Mutating a nanobody against the glycine cleavage system H protein

The target is the glycine cleavage system H protein from Nocardia farcinica.

Target sequence: MAVTPEDLRYTEEHEWVRRIGPTRVRVGITDYAQSQLGDVVYVQLPDEQREAAAGESIAEVESTKSVSDIYAPLAAKVVAVNEELSNAPETLNADPYGAGWLFELEVADAAALDVTLGELLDAAGYQGVIGG

Starting nanobody sequence: EVQLLESGGGEVQPGGSLRLSCAASGFTISKYAMSWYRQAPGKQREWVSTITLRGRTLYAESVKGRFTISRDNAKNTLYLQMSSLRAEDTAVYYCAKLKRGAFINYEDGPDYWGQGTLVTVKP

Modelled complex:
């Protein structure tokens, strides 16, 4: 059974979203996604300061078995990327919710972020996506 | 309504070439990963090639160096250029649209399939 922390929000595309400030979120891939991909060998991260539309593919994760597109879960600016994944992409497998984070996004409006996060899946909703 | 219509199949001699096309309607192909699969008589359908949203191309080992996947976003059309064809390439070839978030080369990745186009490589 894939680990799905109760305090995160999720997309149907297997991204998790953690709020880390009034207008800032951290994004990564779920334990389910890393298990399905297998051994990650490469992560293509977005450029810092890039503007992203909701649902736009802005990163890519490559494993020995597969490749997955990573989408921006909301319209935002990329304000940080996890550069450690360039040297140690296997961190995605080992710690997908912690050290294996991908990028951080900043939005213009804290109230809009509240609404958008409320529209994402909670852990039970995400378990429904992968358990179905 | 999503539709995928393959064409370009036919009979070819060993070592020959064919170009398959897949005309898509009801969605924009540049927003999804797109794949080719094939099914030989009496065998299970197998993955052949994928092009990702970001334009990266991936191939099954059995076709690397002989097949090229591409797309024309203006025509909303996916292609498979096949060269150096062999008897074991004989199959019905299917165009497939992958679900967003799908893992490439997984059988449950596609949500829509074309009806297929037959490629026969003569002995």
């Amino acid at each position: 059974m894939a680990v799905t922390p109760e305090d995160l929000r999720y997309t149907e595309e297997h991204e998790w979203v953690r709020r880390i400030g009034p207008t800032r979120v951290r994004v990564g891939i779920t334990d389910y996604a890393q298990s399905q991909l297998g051994d990650v060998v490469y992560v293509q991260l977005p450029d810092e300061q890039r503007e992203a539309a909701a649902g736009e593919s802005i990163a890519e994760v490559e494993s020995t078995k597969s490749v997955s597109d990573i989408y921006a879960p909301l319209a935002a600016k990329v304000v940080a990327v996890n550069e450690e994944l360039s040297n140690a992409p296997e961190t995605l497998n080992a710690d997908p919710y912690g050290a294996g984070w991908l990028f951080e996004l900043e939005v213009a409006d804290a109230a809009a972020l509240d609404v958008t996060l409320g529209e994402l899946l909670d852990a039970a909703g995400y378990q429904g996506v992968i358990g179905g | 309504e999503v539709q995928l219509l393959e064409s370009g199949g036919g009979e070819v001699q060993p070592g020959g070439s064919l170009r398959l096309s897949c005309a898509a309607s009801g969605f924009t192909i540049s927003k999804y990963a797109m794949s080719w699969y094939r099914q030989a008589p009496g065998k299970q359908r197998e993955w052949v090639s994928t092009i990702t949203l970001r334009g990266r191309t991936l191939y099954a080992e059995s076709v690397k160096g002989r097949f090229t996947i591409s797309r024309d976003n203006a025509k909303n059309t996916l292609y498979l250029q096949m060269s150096s064809l062999r008897a074991e390439d004989t199959a019905v070839y299917y165009c497939a649209k992958l679900k967003r978030g799908a893992f490439i080369n997984y059988e449950d990745g596609p949500d829509y399939w074309g009806q297929g186009t037959l490629v026969t490589v003569k002995p």

All structures and outcomes here are computed rather than measured, and real binding may differ.

1. Versus the starting design, our first parent, A33L is predicted to bind about equally well. The mutation replaces a methyl group in the binder's CDR1 with a larger, branched hydrophobic side chain. Neither design can be placed on the target with confidence, so we cannot tell whether the leucine reaches anything. The parent stays.

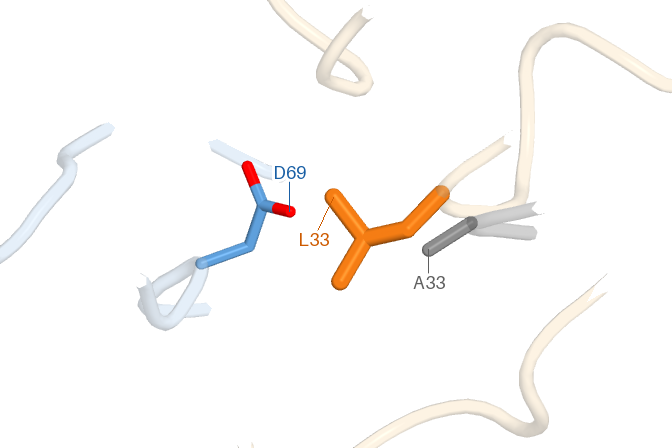
Binder mutation A33L near target D69, with the old side chain in gray, the new one in orange and the target in blue. In every panel, a dashed line is a polar contact in that particular model; the text counts only contacts that most of the models share.

2. Computationally, the mutant carrying T52R+F103N+Y106Q binds less well than the parent. CDR2 gains a long, positively charged side chain, while two aromatic rings in CDR3 become polar amides. Losing those rings may remove useful packing surface, but there is no reliable pose to show it, and the three effects cannot be separated. We drop all three.

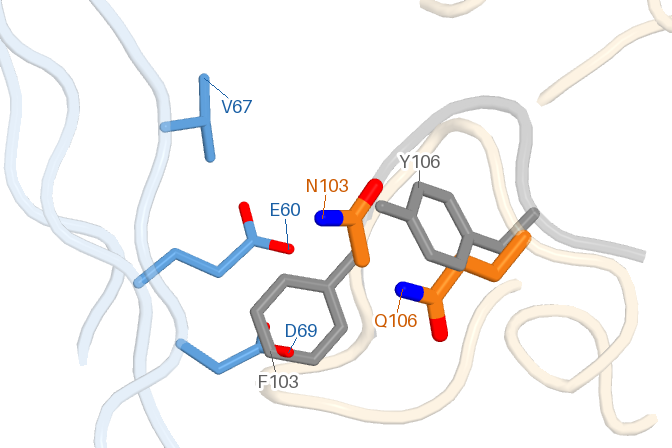
Binder F103N+Y106Q with target E60, V67 and D69, the parent superimposed on the mutant's pose.

3. With R56N, the model suggests that the binder may well hold the target much as before. This CDR2 mutation shortens the side chain and removes its positive charge, while keeping it polar. The binder's placement is still uncertain, so the tie says little about what the arginine could do in a settled interface. R56 is retained.

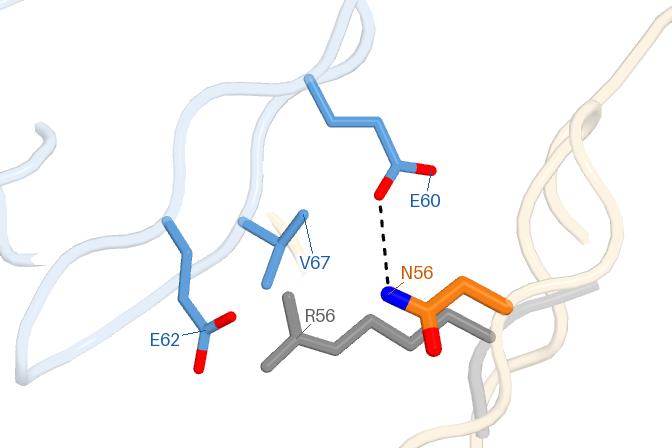
Binder R56N with target E60, E62 and V67.

4. Given R100W, the model expects diminished binding relative to the parent. A flexible, charged side chain in CDR3 gives way to a bulky, neutral indole. The target is acidic overall, so losing a positive charge could be costly, although neither structure is dependable enough to identify a partner. We keep the arginine.

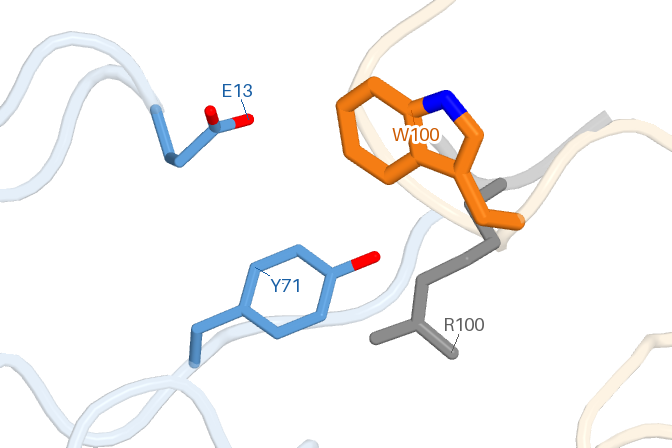
Binder R100W with target E13 and Y71, the parent overlaid on the mutant's pose.

5. Versus the parent, R54G+F103Y is predicted to bind worse. Glycine removes a CDR2 side chain altogether and gives the backbone more freedom, while tyrosine adds a hydroxyl to a CDR3 ring. Either a looser loop or a more polar ring might be responsible, and the uncertain poses cannot settle which. Neither mutation is kept.

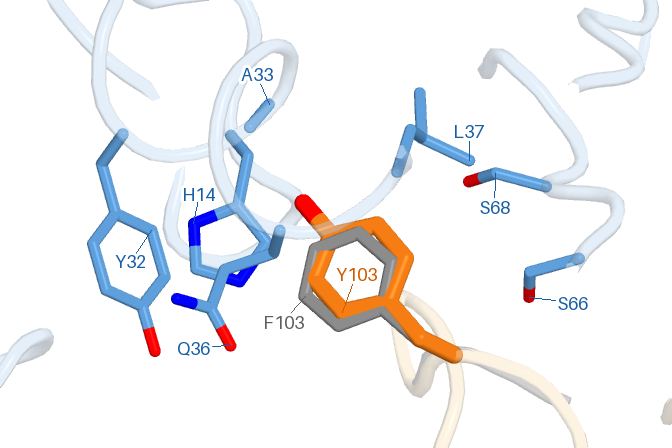
Binder F103Y among target H14, Y32, A33, Q36, L37, S66 and S68.

6. In the computation, the mutant carrying F103Y+N105L compares unfavorably with the parent. The same tyrosine now comes with a second CDR3 change, from a polar amide to a hydrophobic side chain of similar size. Two losses sharing F103Y cast suspicion on it, but neither isolates it or yields trustworthy contacts. The parent is unchanged.

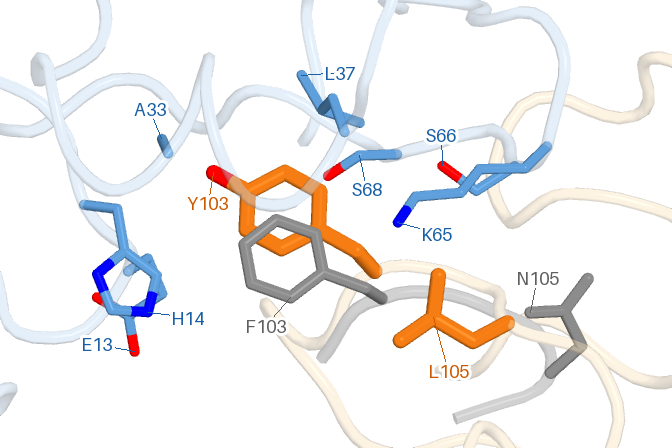
Binder F103Y+N105L with target E13, H14, A33, L37, K65, S66 and S68.

7. With R54N, the binder is predicted to engage the target about as well as the parent does. No clear binding geometry emerges. Still, a small neutral amide can stand in for this CDR2 arginine, which suggests that its charge and length contribute little in this background. With nothing gained, we leave the mutation out.

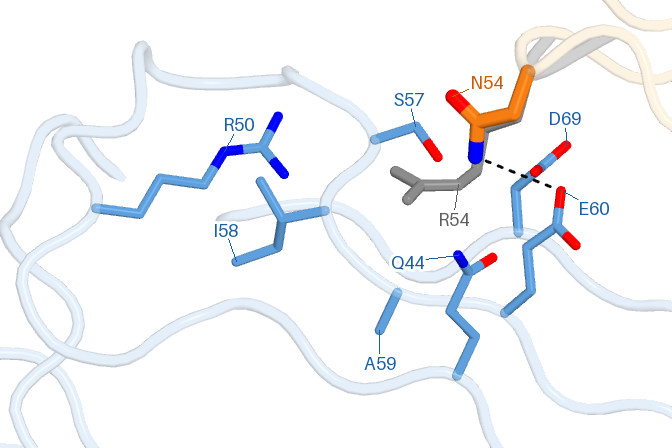
Binder R54N with target Q44, R50, S57, I58, A59, E60 and D69.

8. Given R56Y+F103S+I104S, the model expects weaker binding than the parent's. An aromatic ring replaces a charge in CDR2, and two adjacent hydrophobic residues in CDR3 shrink to serines. The loop has much less nonpolar surface to bury, which is a plausible cause, though no credible pose backs it up. The set is discarded.

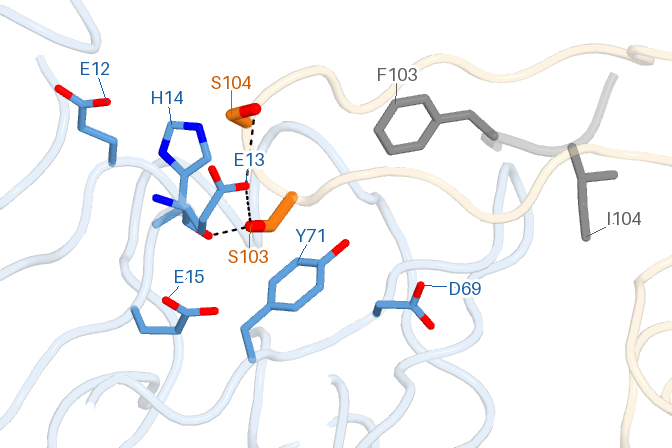
Binder F103S+I104S with target E12, E13, H14, E15, D69 and Y71, the parent aligned to the mutant's pose.

9. Versus the parent, L53H+N105W binds worse in the prediction. A polar imidazole replaces leucine in CDR2, and a large indole replaces asparagine in CDR3. Added bulk helps only where there is room for it, but with the complex so poorly defined, the loss has no structural explanation. We carry neither forward.

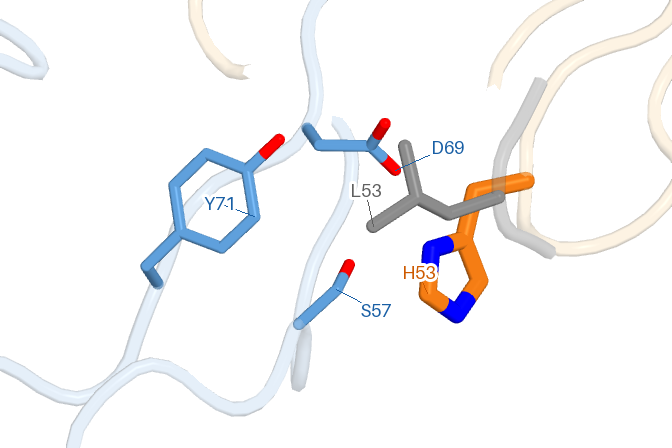
Binder L53H with target S57, D69 and Y71.

10. Computationally, the mutant carrying I104V binds less favorably than the parent. This CDR3 mutation removes just one methylene and preserves the branching next to the backbone. Neither design has a reliable placement, so there are no contacts to explain why so conservative a change matters. The starting design remains the parent.

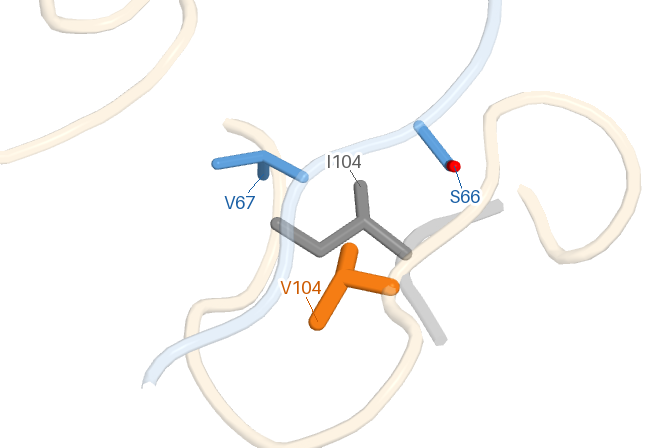
Binder I104V with target S66 and V67.

11. With R54F+I104V+Y106L, the binder may well bind more tightly than the parent, according to the model. Unlike the parent, it has a pose we can interpret. In CDR2, F54 lies against target strand residues Q44, I58, A59 and E60, where a flat ring can cover both hydrophobic groups and the carbon stems of polar side chains. In CDR3, V104 and L106 form backbone-to-backbone hydrogen bonds with target V67 and K65 respectively, and L106 also rests against that lysine. This resembles pairing along a strand edge, a geometry that suits valine. No single mutation can take the credit, and I104V alone was unfavorable. The triple mutant becomes the parent.

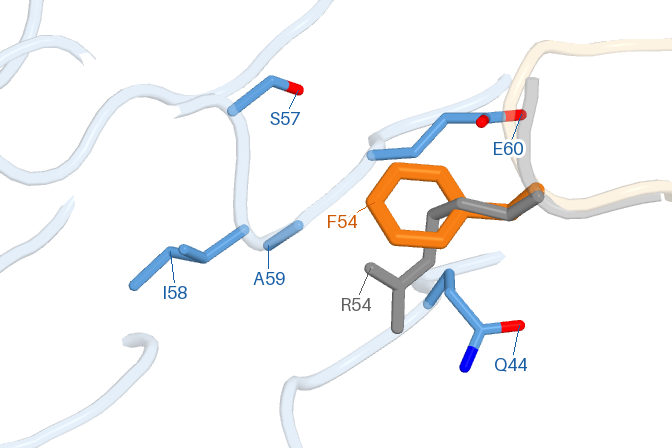
Binder R54F with target Q44, S57, I58, A59 and E60, the earlier binder superimposed on the mutant's pose.

12. Given F103Y, the model expects greatly diminished binding. In the parent, this CDR3 phenylalanine nestles among target H14 and the helical residues Y32, A33, Q36 and L37, while its backbone hydrogen-bonds to target S68. With just a hydroxyl added, the binder can no longer be placed confidently. The likely reading is that this niche lacks either room for the oxygen or a partner to replace the water it must shed. F103 stays.

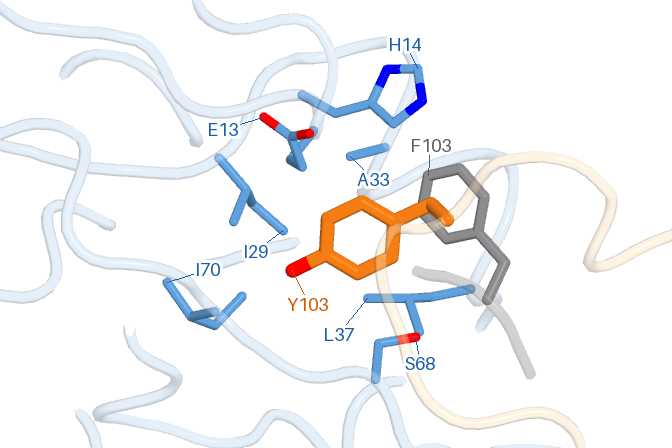
Binder F103Y with target E13, H14, I29, A33, L37, S68 and I70.

13. Versus the parent, R56Y+R100Y+V104Y is predicted to bind far worse. In the parent, R56 of CDR2 lies against target Y42 and E62 and forms a salt bridge with the latter. In CDR3, R100 forms a salt bridge with target D69, and V104 pairs its backbone with target V67. The mutant has no dependable pose. Neutral tyrosines cannot replace the salt bridges, and a large ring at 104 might disturb the pairing, but each mutation's share is unknown. All three are rejected.

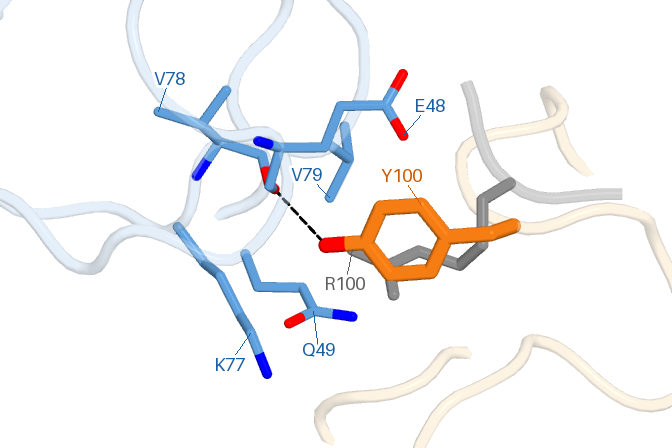
Binder R100Y with target E48, Q49, K77, V78 and V79, the parent overlaid on the mutant's pose.

14. Computationally, the mutant carrying A33L binds better than the parent. The CDR1 alanine makes no consistent contact with the target, whereas leucine reaches target V67, adding hydrophobic packing to a strand residue already held through its backbone. The same mutation made no clear difference in mutant 1, perhaps because extra reach pays only once the binder is seated. A neutral mutation can therefore deserve another try after the interface changes. A33L joins the parent.

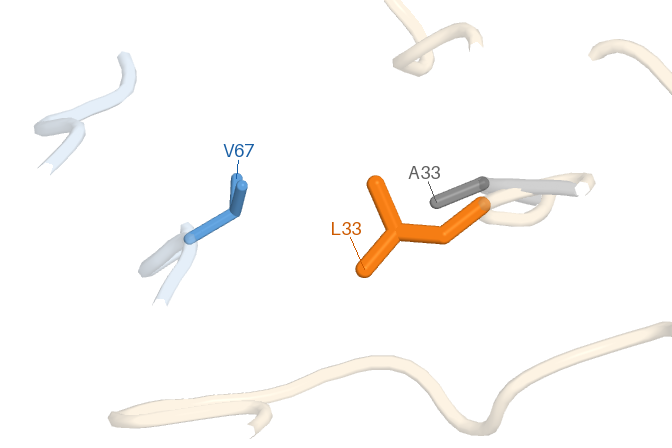
Binder A33L with target V67.

15. With A102K, the binder is expected to hold the target less tightly than the parent does. The CDR3 alanine only grazes target H14, V67 and S68. Lysine forms a salt bridge with target E15, hydrogen-bonds to the backbones of target E13 and D69, and lies against both and Y71. Elsewhere, however, packing disappears between binder F54 and target I58, binder R56 and target E62, and binder F103 and target Y32. Accommodating the lysine apparently shifts the binder, at a cost greater than the local gain. We keep A102.

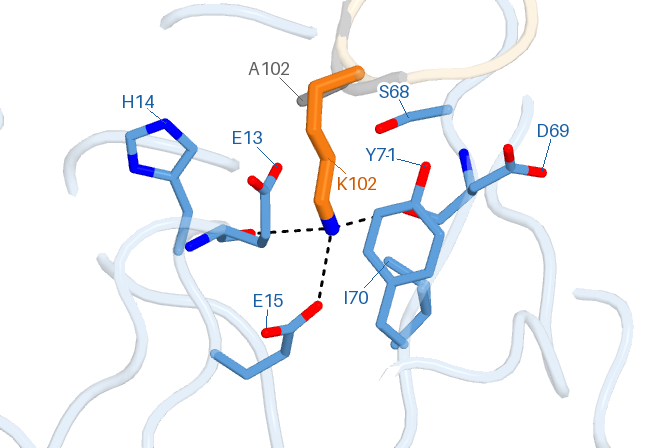
Binder A102K with target E13, H14, E15, S68, D69, I70 and Y71.

16. Given L53I+P110A, the model expects improved binding over the parent. Position 53 in CDR2 only brushes target E60 and D69 with either side chain, and position 110 in CDR3 has no persistent target contact before or after. The contacts thus do not explain the gain. Moving a branch point or releasing a proline's constraint might help the loops settle, but that is conjecture. Both mutations are carried forward.

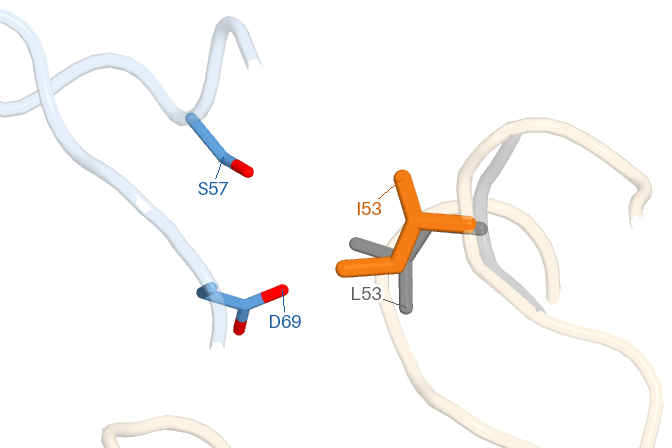
Binder L53I with target S57 and D69.

The best design overall is mutant 16, which carries A33L+L53I+R54F+I104V+Y106L+P110A. It is predicted to bind far better than the starting nanobody, with moderate confidence in the modelled interface.

Final sequence: EVQLLESGGGEVQPGGSLRLSCAASGFTISKYLMSWYRQAPGKQREWVSTITIFGRTLYAESVKGRFTISRDNAKNTLYLQMSSLRAEDTAVYYCAKLKRGAFVNLEDGADYWGQGTLVTVKP

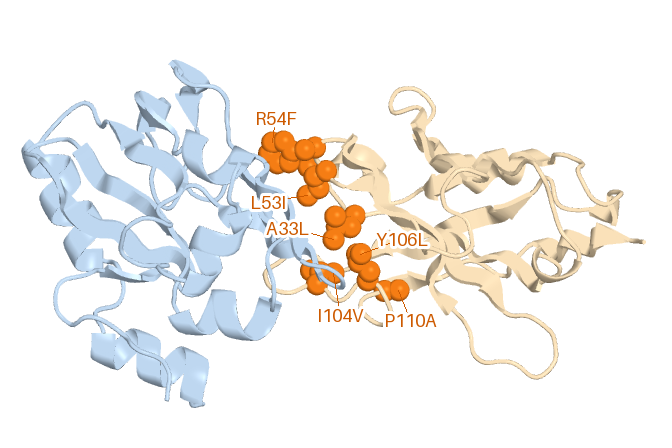
The whole final complex, with the target in pale blue, the binder in pale orange and side chains that differ from the start as orange spheres.

What does this target want from a binder? The predictions favor a CDR3 that runs along the target from K65 to Y71 and holds it through the backbones of binder G101, F103, V104 and L106. The clearest side-chain preference is phenylalanine at binder position 103, set between target H14 and the helix. The best design surrounds it with compact residues, alanine at 102 and valine at 104, while its leucines at 33 and 106 cover target V67.

In CDR2, the favored design places a phenylalanine at 54 against the target's strands, although its benefit was seen only together with V104 and L106. The target's acidic residues also find partners: binder T52 hydrogen-bonds to target E60, binder R56 and R100 form salt bridges with target E62 and D69 respectively, and binder L58 rests against target E62. Binder I53 and A110 are favored as a pair, despite making little or no contact.

The predictions argue against adding a hydroxyl to the ring at binder position 103, putting tyrosines at 56, 100 and 104 together, or trading R100 for a bulky aromatic. They also disfavor lysine at 102, where attractive new contacts come with a loss of packing elsewhere in the interface.